# Fitting a nanobody to a bacterial DUF1330 domain-containing protein

A surface that mixes hydrocarbon with charge poses a chemical problem: a binder gains by covering greasy side chains, but pays whenever it strips water from a polar group without offering a new partner. This site on a bacterial DUF1330 domain-containing protein is such a surface, with valine, leucine and proline lying among charged and polar residues on helices and a nearby loop.

Target sequence: MSNEYEWATDPKWVQETMAGWDMSKPVGMLNLLKFRRYAKYASDTNELPCSGAEAYSRYAVLIKPMLDAIGAKVTHSEYLTMLGPPDEWDRAFIVRYEHASDLVNLTQNPDYHLVAPHRTAALADTRLVMMDFDDSGLF

Starting nanobody (VHH): QVQLQESGGGLVQAGGSLRLSCAASGSLSSVDAVGWYRQAPGKQREFVAISTDTIALYAGSVKGRFTISRDNAKNTVYLQMNSLEPEDTAVYYCNVVKDLKDYWGQGTQVTVSA

Backbone model:
């Protein structure tokens, strides 16, 4: 049974999606997360049963030092209000990478793949939106 | 609330070994992760190692030379440092993550002479 959000952590998908980006420039990654009530790990896992939010915490504690090492910054919010549809997302934040290549390299790091299953197990739904930091446009 | 106290730092020759200890005031079995960071003069604090119940991760510069471990019965975190290099000279800080909050010790100095 495939996990429906494996593309979010798949290095080939990330590399292909970013093919048109300038790898030397900063990028932001908007994360929208909806947690499962119960985390969905592979059937052969050594992980104890937990909620989706708890599984995401397992991911978060391990990914943070990797983000710190590349100088990535997380813009965090404790409070989320959807103007609509209501109750669609549980958490939102932006990760700023100083270079787009940092994001690609993170997903290719073997240590990342040790921790990414926690993210997949945690999420009932997610959006990952890549953004540049260009204020020469209209919006 | 977790209080942390490091010990075991000191002066060591390049190529040598040193074991750092970190005593925690609370149970380590209830924490999210334990870790070690370091700060050399004029540099930002940098990641060294982190461990959960199932995974340990290391900074690339120390991988294969350093090992994080813990003894939950003694509420103590360890960092075994082998094949030390002068670039490992820093104040080493014990870290515990509990309820997604970081707790830090006061640091112990490690100095590696050429």
């Amino acid at each position: 049974m495939s996990n429906e959000y494996e593309w979010a952590t798949d290095p080939k998908w990330v590399q292909e999606t970013m093919a048109g980006w300038d790898m030397s420039k900063p990028v932001g990654m908007l994360n929208l997360l909806k947690f499962r009530r119960y985390a969905k790990y592979a059937s052969d896992t050594n992980e104890l049963p937990c909620s989706g939010a708890e599984a995401y915490s397992r991911y978060a504690v391990l990914i943070k030092p990797m983000l710190d090492a590349i100088g990535a910054k997380v813009t965090h919010s404790e409070y989320l209000t959807m103007l609509g549809p209501p109750d669609e997302w549980d958490r939102a934040f932006i990760v700023r990478y100083e270079h787009a290549s940092d994001l690609v390299n993170l997903t290719q790091n073997p240590d990342y793949h040790l921790v990414a299953p926690h993210r997949t197990a945690a999420l009932a739904d997610t959006r990952l939106v890549m953004m540049d930091f260009d204020d020469s446009g209209l919006f | 609330q977790v209080q942390l106290q490091e010990s075991g730092g000191g002066l060591v020759q390049a190529g040598g070994s040193l074991r750092l200890s970190c005593a925690a005031s609370g149970s380590l079995s209830s924490v999210d992760a334990v870790g070690w960071y370091r700060q050399a003069p004029g540099k930002q604090r940098e990641f060294v190692a982190i461990s959960t119940d199932t995974i340990a991760l290391y900074a690339g510069s120390v991988k294969g030379r350093f090992t994080i471990s813990r003894d939950n019965a003694k509420n103590t975190v360890y960092l075994q440092m082998n094949s030390l290099e002068p670039e490992d000279t820093a104040v080493y800080y014990c870290n515990v993550v509990k309820d997604l909050k970081d707790y830090w010790g006061q640091g112990t100095q490690v100095t590696v002479s050429a």

All structures and outcomes here are computed predictions, with no experiment behind them. Residues are numbered sequentially along each chain, not by an antibody scheme.

At the start, the binder's CDR1 residues D32 and A33 rest against target V61. Its framework F47 and CDR2 I50 cover target P65, while T52, I55 and L57 of CDR2 gather around target L62. Binder T54 hydrogen-bonds to target E47, and framework K63 forms a salt bridge with target D111. Each candidate is built on the baseline, the best design so far, and compared with it.

## L100->Y

This CDR3 mutation is predicted to be harmful. The binder's leucine only grazes target S57 and V61, and with tyrosine the complex has no reliable modelled arrangement. A larger, stiffer side chain may be awkward here, but such faint contacts do not explain the loss. The starting design remains the baseline.

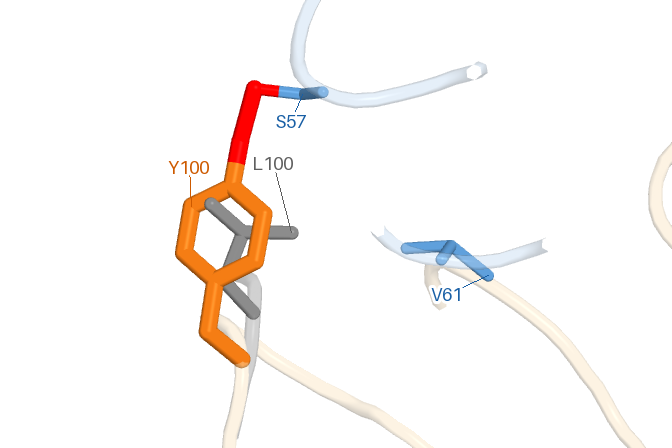
Binder L100->Y near target S57 and V61, with the old side chain in gray, the new one in orange and target residues in blue. Throughout, dashed lines are the polar contacts of just the one model drawn; the text follows the consensus of the predictions, so the two can differ.

## Y58->H/V97->I

With Y58->H in CDR2 and V97->I in CDR3, computed binding goes up. Binder position 58 just brushes target D111 as either tyrosine or histidine. At position 97, valine scarcely reaches target V61, whereas isoleucine, one carbon larger, settles against it. Elsewhere, binder T54 gains contact with target N46, and binder D32 eases away from V61.

Better hydrophobic contact at V61 is a plausible reason, although the two mutations arrive together and neither can take sole credit. Both enter the baseline.

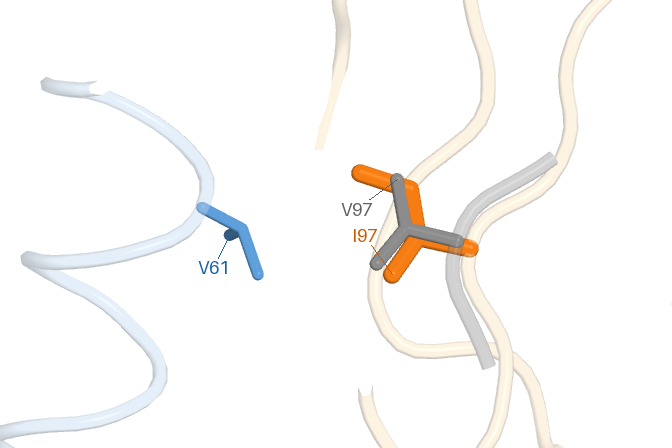
Binder V97->I beside target V61.

## D32->T/A33->I

Predicted affinity is far lower for this pair of CDR1 mutations. In the baseline, binder D32 hardly meets target V61, while A33 already sits against it. The candidate cannot be placed on the target with confidence. A branched isoleucine may crowd a space suited to alanine's methyl group, but the threonine could also contribute. Neither mutation is kept.

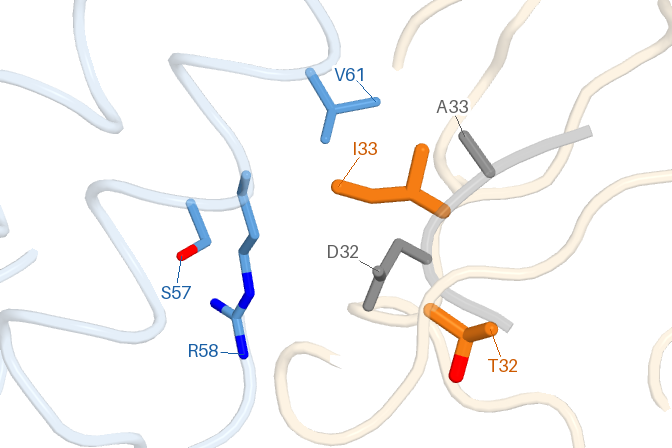
Binder D32->T/A33->I with target S57, R58 and V61.

## D32->L

Leucine at this CDR1 position outperforms the baseline in silico. Where the binder's aspartate only skims target V61, leucine lies against S57, R58 and V61 along the target helix.

Because this is a single mutation, the gain belongs to it. A carboxylate is costly to remove from water, whereas leucine can cover both a valine and the carbon-rich parts of polar residues. That probably explains why it suits this spot even beside an arginine. L32 is carried forward.

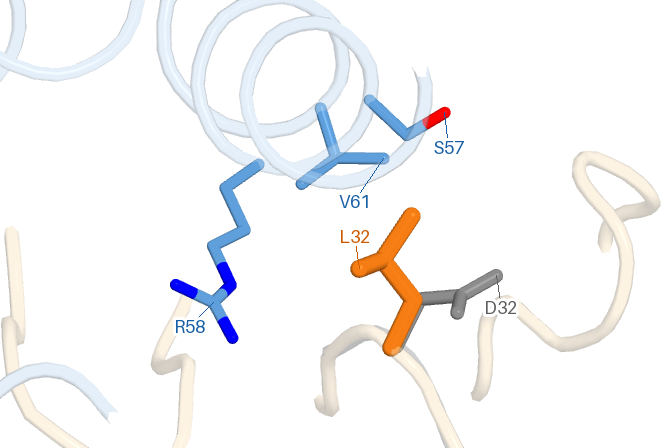
Binder D32->L alongside target S57, R58 and V61.

## L32->D/L100->K

Computed binding goes down when CDR1 regains its aspartate and CDR3 takes a lysine. Binder position 32 gives up its fit against target S57, R58 and V61, retaining only a glancing touch on V61. Binder L100, previously at the fringe of target S57, becomes a positive charge close to target R91.

The first mutation undoes the preceding gain, and the second may add electrostatic repulsion. The baseline keeps both leucines.

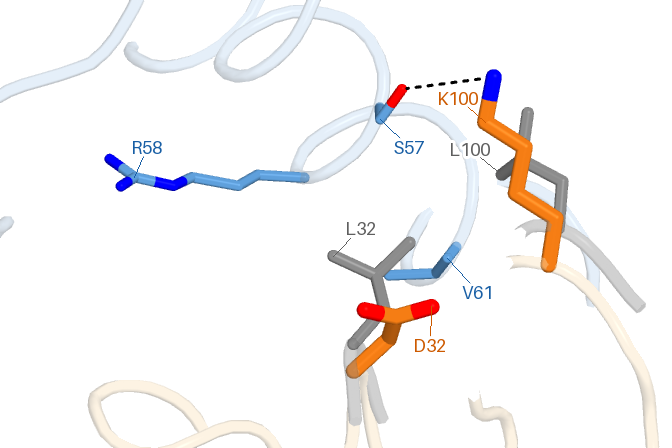
Binder L32->D/L100->K with target S57, R58 and V61.

## L32->R/L57->E

Putting arginine in CDR1 and glutamate in CDR2 is predicted to be very harmful. Binder L32 normally covers target S57, R58 and V61, and binder L57 leans on target L62 and D111. No dependable pose emerges for the candidate.

The old contacts suggest two possible penalties: the arginine would approach the positive R58, and the glutamate the negative D111. Each also replaces a hydrophobic surface. The pair is discarded.

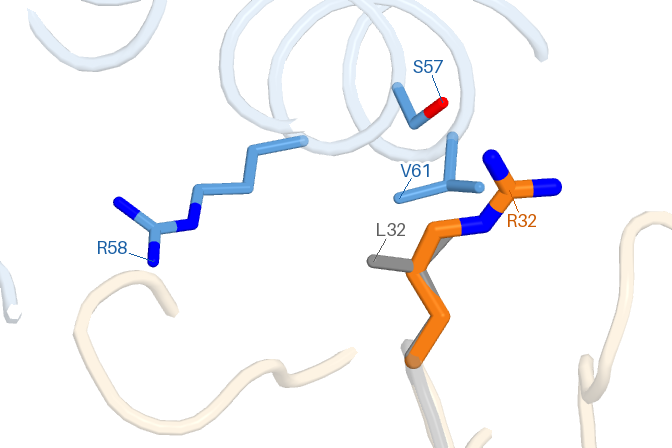
Binder L32->R laid onto the earlier design's pose, near target S57, R58 and V61.

## T54->V/L100->F

This candidate, altered in CDR2 and CDR3, underperforms by a wide margin in silico. Binder T54 contacts target N46 and E47 and hydrogen-bonds to E47. Valine has nearly the same shape but no hydroxyl, and it lies against target R58 instead. Binder F100 makes fuller contact with target S57 than leucine does.

Other contacts shift too. Binder D53 gains a salt bridge to R58, but binder L32 loses S57 and R58, and L57 loses target D111. The new interactions apparently fail to repay those lost, so the baseline stands.

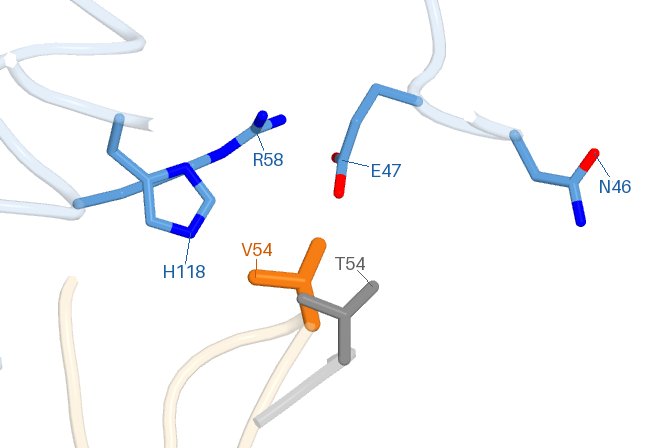
Binder T54->V among target N46, E47, R58 and H118.

## T54->Y/L100->N

Predicted affinity is much lower with tyrosine and asparagine at these same positions. Binder Y54 rests on target E47 and R58, without threonine's hydrogen bond to E47 or its contact with N46. Binder N100, like leucine, has only marginal contact with target S57.

Tyrosine carries its hydroxyl much farther from the backbone than threonine does, so it may be unable to reproduce the bond. The contacts point toward position 54, though its effect is not isolated. Both mutations are dropped.

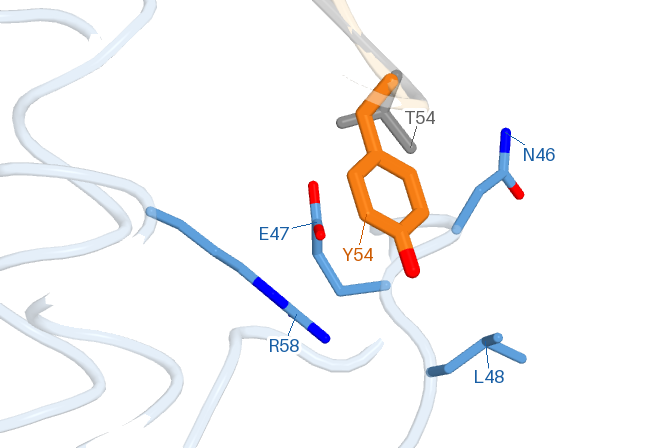
Binder T54->Y with target N46, E47, L48 and R58.

## L57->K

On its own, this CDR2 mutation sends computed binding sharply down. The binder's leucine fits against target L62 and D111, while the lysine variant has no well-defined placement.

Lysine might look like a natural partner for D111, but binder K63 already pairs with that aspartate. The likelier effect is that a branched hydrophobic contact with L62 is traded for a flexible chain whose charged tip needs water. L57 stays.

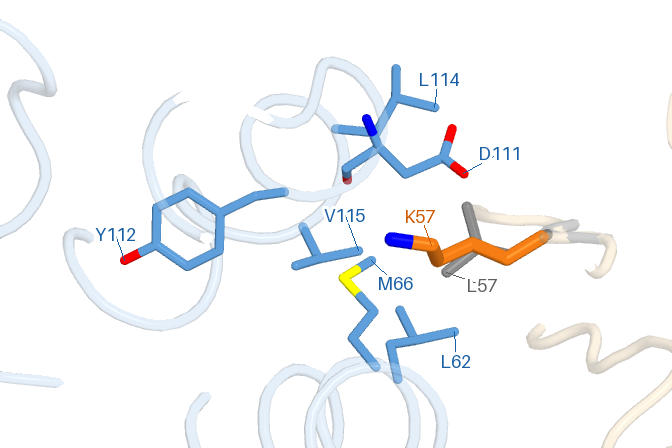
Binder L57->K superimposed on the earlier design's pose, with target L62, M66, D111, Y112, L114 and V115.

## L32->D/T54->Y

Combining aspartate in CDR1 with tyrosine in CDR2 is predicted to be strongly harmful. The candidate replaces both binder L32, which covers target S57, R58 and V61, and binder T54, which engages target N46 and E47. Its own contacts are too uncertain to read.

Aspartate has already compared poorly with leucine here, and removing threonine's hydrogen bond plausibly compounds the loss. The baseline is unchanged.

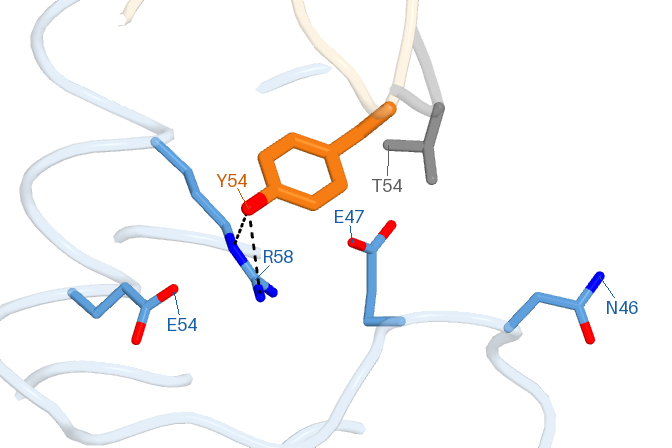
Binder T54->Y near target N46, E47, E54 and R58.

## L32->F/T54->Y

With aromatic rings at both positions, the design greatly underperforms in silico. Phenylalanine keeps binder position 32 hydrophobic, but may be too broad for leucine's place against target S57, R58 and V61. No trustworthy pose is available to check this.

Tyrosine again removes the binder threonine that bonds to target E47. Since every candidate containing Y54 fares much worse, this result says little about phenylalanine alone. Neither mutation is adopted.

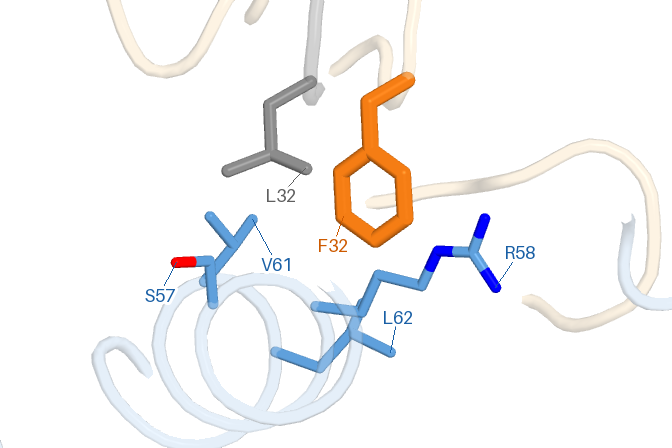
Binder L32->F beside target S57, R58, V61 and L62.

## T54->I/L57->I

Computed binding falls steeply with two isoleucines in CDR2, and the way this candidate would sit on the target is unresolved. At binder position 54, isoleucine keeps threonine's branching but lacks the hydroxyl for target E47. At position 57, it moves leucine's branch closer to the backbone, which could spoil the fit against target L62 and D111.

Either mutation, or both, may be responsible. The baseline retains T54 and L57.

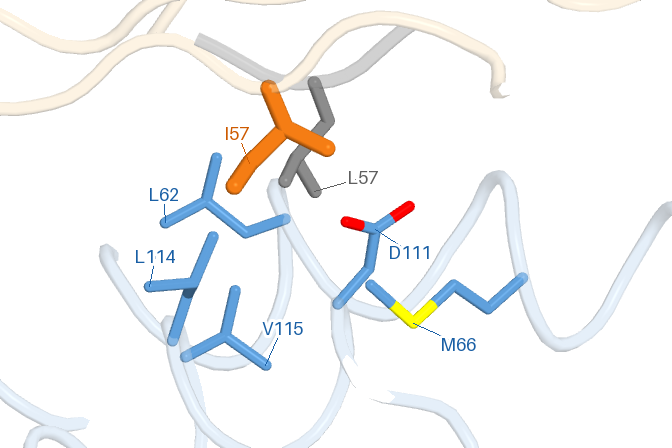
Binder L57->I with target L62, M66, D111, L114 and V115.

## L32->A/I97->K

Alanine in CDR1 together with lysine in CDR3 gives far lower predicted affinity. Binder A32 is too short to span target S57, R58 and V61 as leucine does, and only brushes V61. Binder K97 still contacts V61, as isoleucine does, but brings a charge toward a nonpolar residue.

Poorer hydrophobic cover around V61 is a reasonable reading, although the share of each mutation is unknown. Both are set aside.

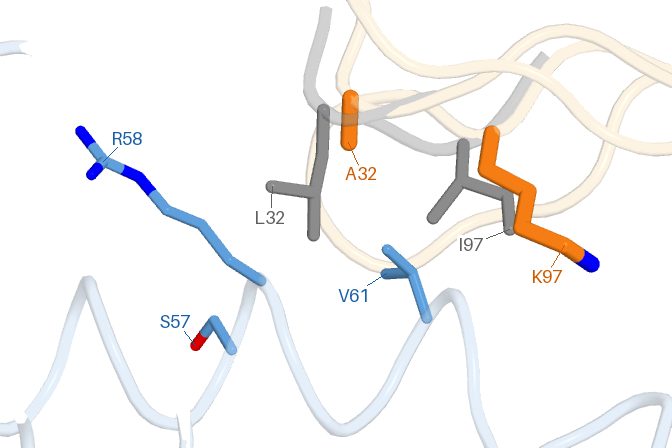
Binder L32->A/I97->K near target S57, R58 and V61.

## D53->R/I55->V

This pair of CDR2 mutations is predicted to be helpful. Binder D53 has no consistent partner on the target, whereas R53 hydrogen-bonds to the backbone of target N46 and lies against L48. The smaller V55 preserves isoleucine's contact with target L62, and binder I50 gains contact with target V61.

Arginine seems suited to this target loop because its tip can donate hydrogen bonds while its long stem offers nonpolar surface. The valine may also help the binder settle, so the gain belongs to the pair. Both join the baseline.

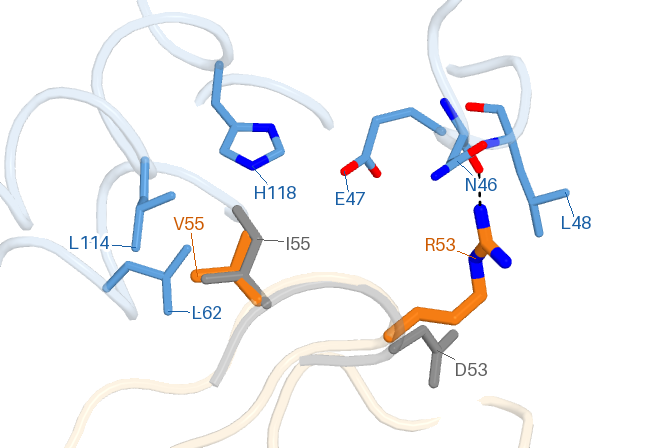
Binder D53->R/I55->V with target N46, E47, L48, L62, L114 and H118.

## L57->S

Serine at this CDR2 position drives computed binding far down. In the current baseline, binder L57 nestles against target L62, M66 and D111. With serine, no convincing bound arrangement is found.

A small polar side chain probably cannot cover the leucine and methionine. As with lysine, the result suggests that this position depends on well-fitted hydrophobic bulk. The mutation is rejected.

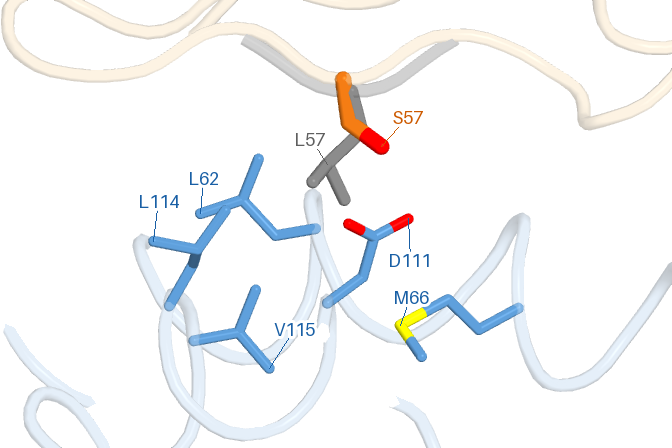
Binder L57->S placed on the earlier design's pose, among target L62, M66, D111, L114 and V115.

## The resulting design

The best design overall carries D32->L/D53->R/I55->V/Y58->H/V97->I. It far outperforms the starting nanobody in silico, and its interface is modelled with confidence.

Final sequence: QVQLQESGGGLVQAGGSLRLSCAASGSLSSVLAVGWYRQAPGKQREFVAISTRTVALHAGSVKGRFTISRDNAKNTVYLQMNSLEPEDTAVYYCNVIKDLKDYWGQGTQVTVSA

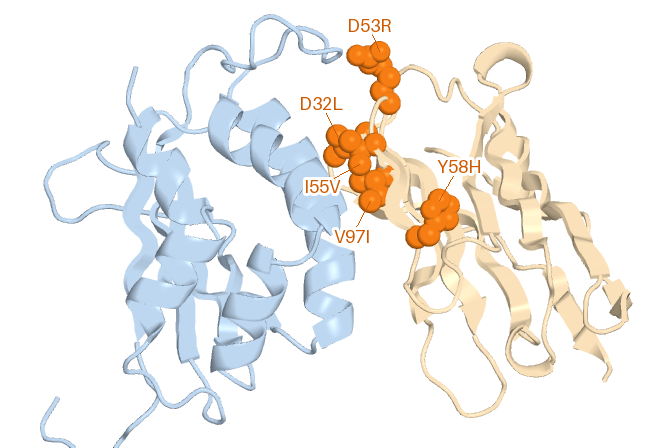
The whole final complex, with the target in pale blue, the binder in pale orange and side chains that differ from the start as orange spheres.

## What this target wants from a binder

The predictions favor hydrophobic cover over the target's helical surface. Binder L32 spans target S57, R58 and V61, with I50 and I97 also meeting V61. Binder T52, V55 and L57 surround target L62, and F47 covers target P65. The leucines at 32 and 57 have the clearest support, since single mutations test them.

Around that patch, the favored design makes specific polar contacts: binder T54 offers a short hydroxyl-bearing side chain to target E47, R53 reaches the backbone of target N46, and K63 pairs with target D111. Every replacement of T54 fares much worse, though always alongside another mutation.

The predictions argue against aspartate at binder position 32, lysine or serine at 57, and tyrosine at 100. Less directly, they discourage extra bulk at 33, charge at 97, and like charges near target R58, R91 or D111. Overall, they favor aliphatic side chains fitted to the helices, with the hydrogen bonds to the neighboring loop preserved.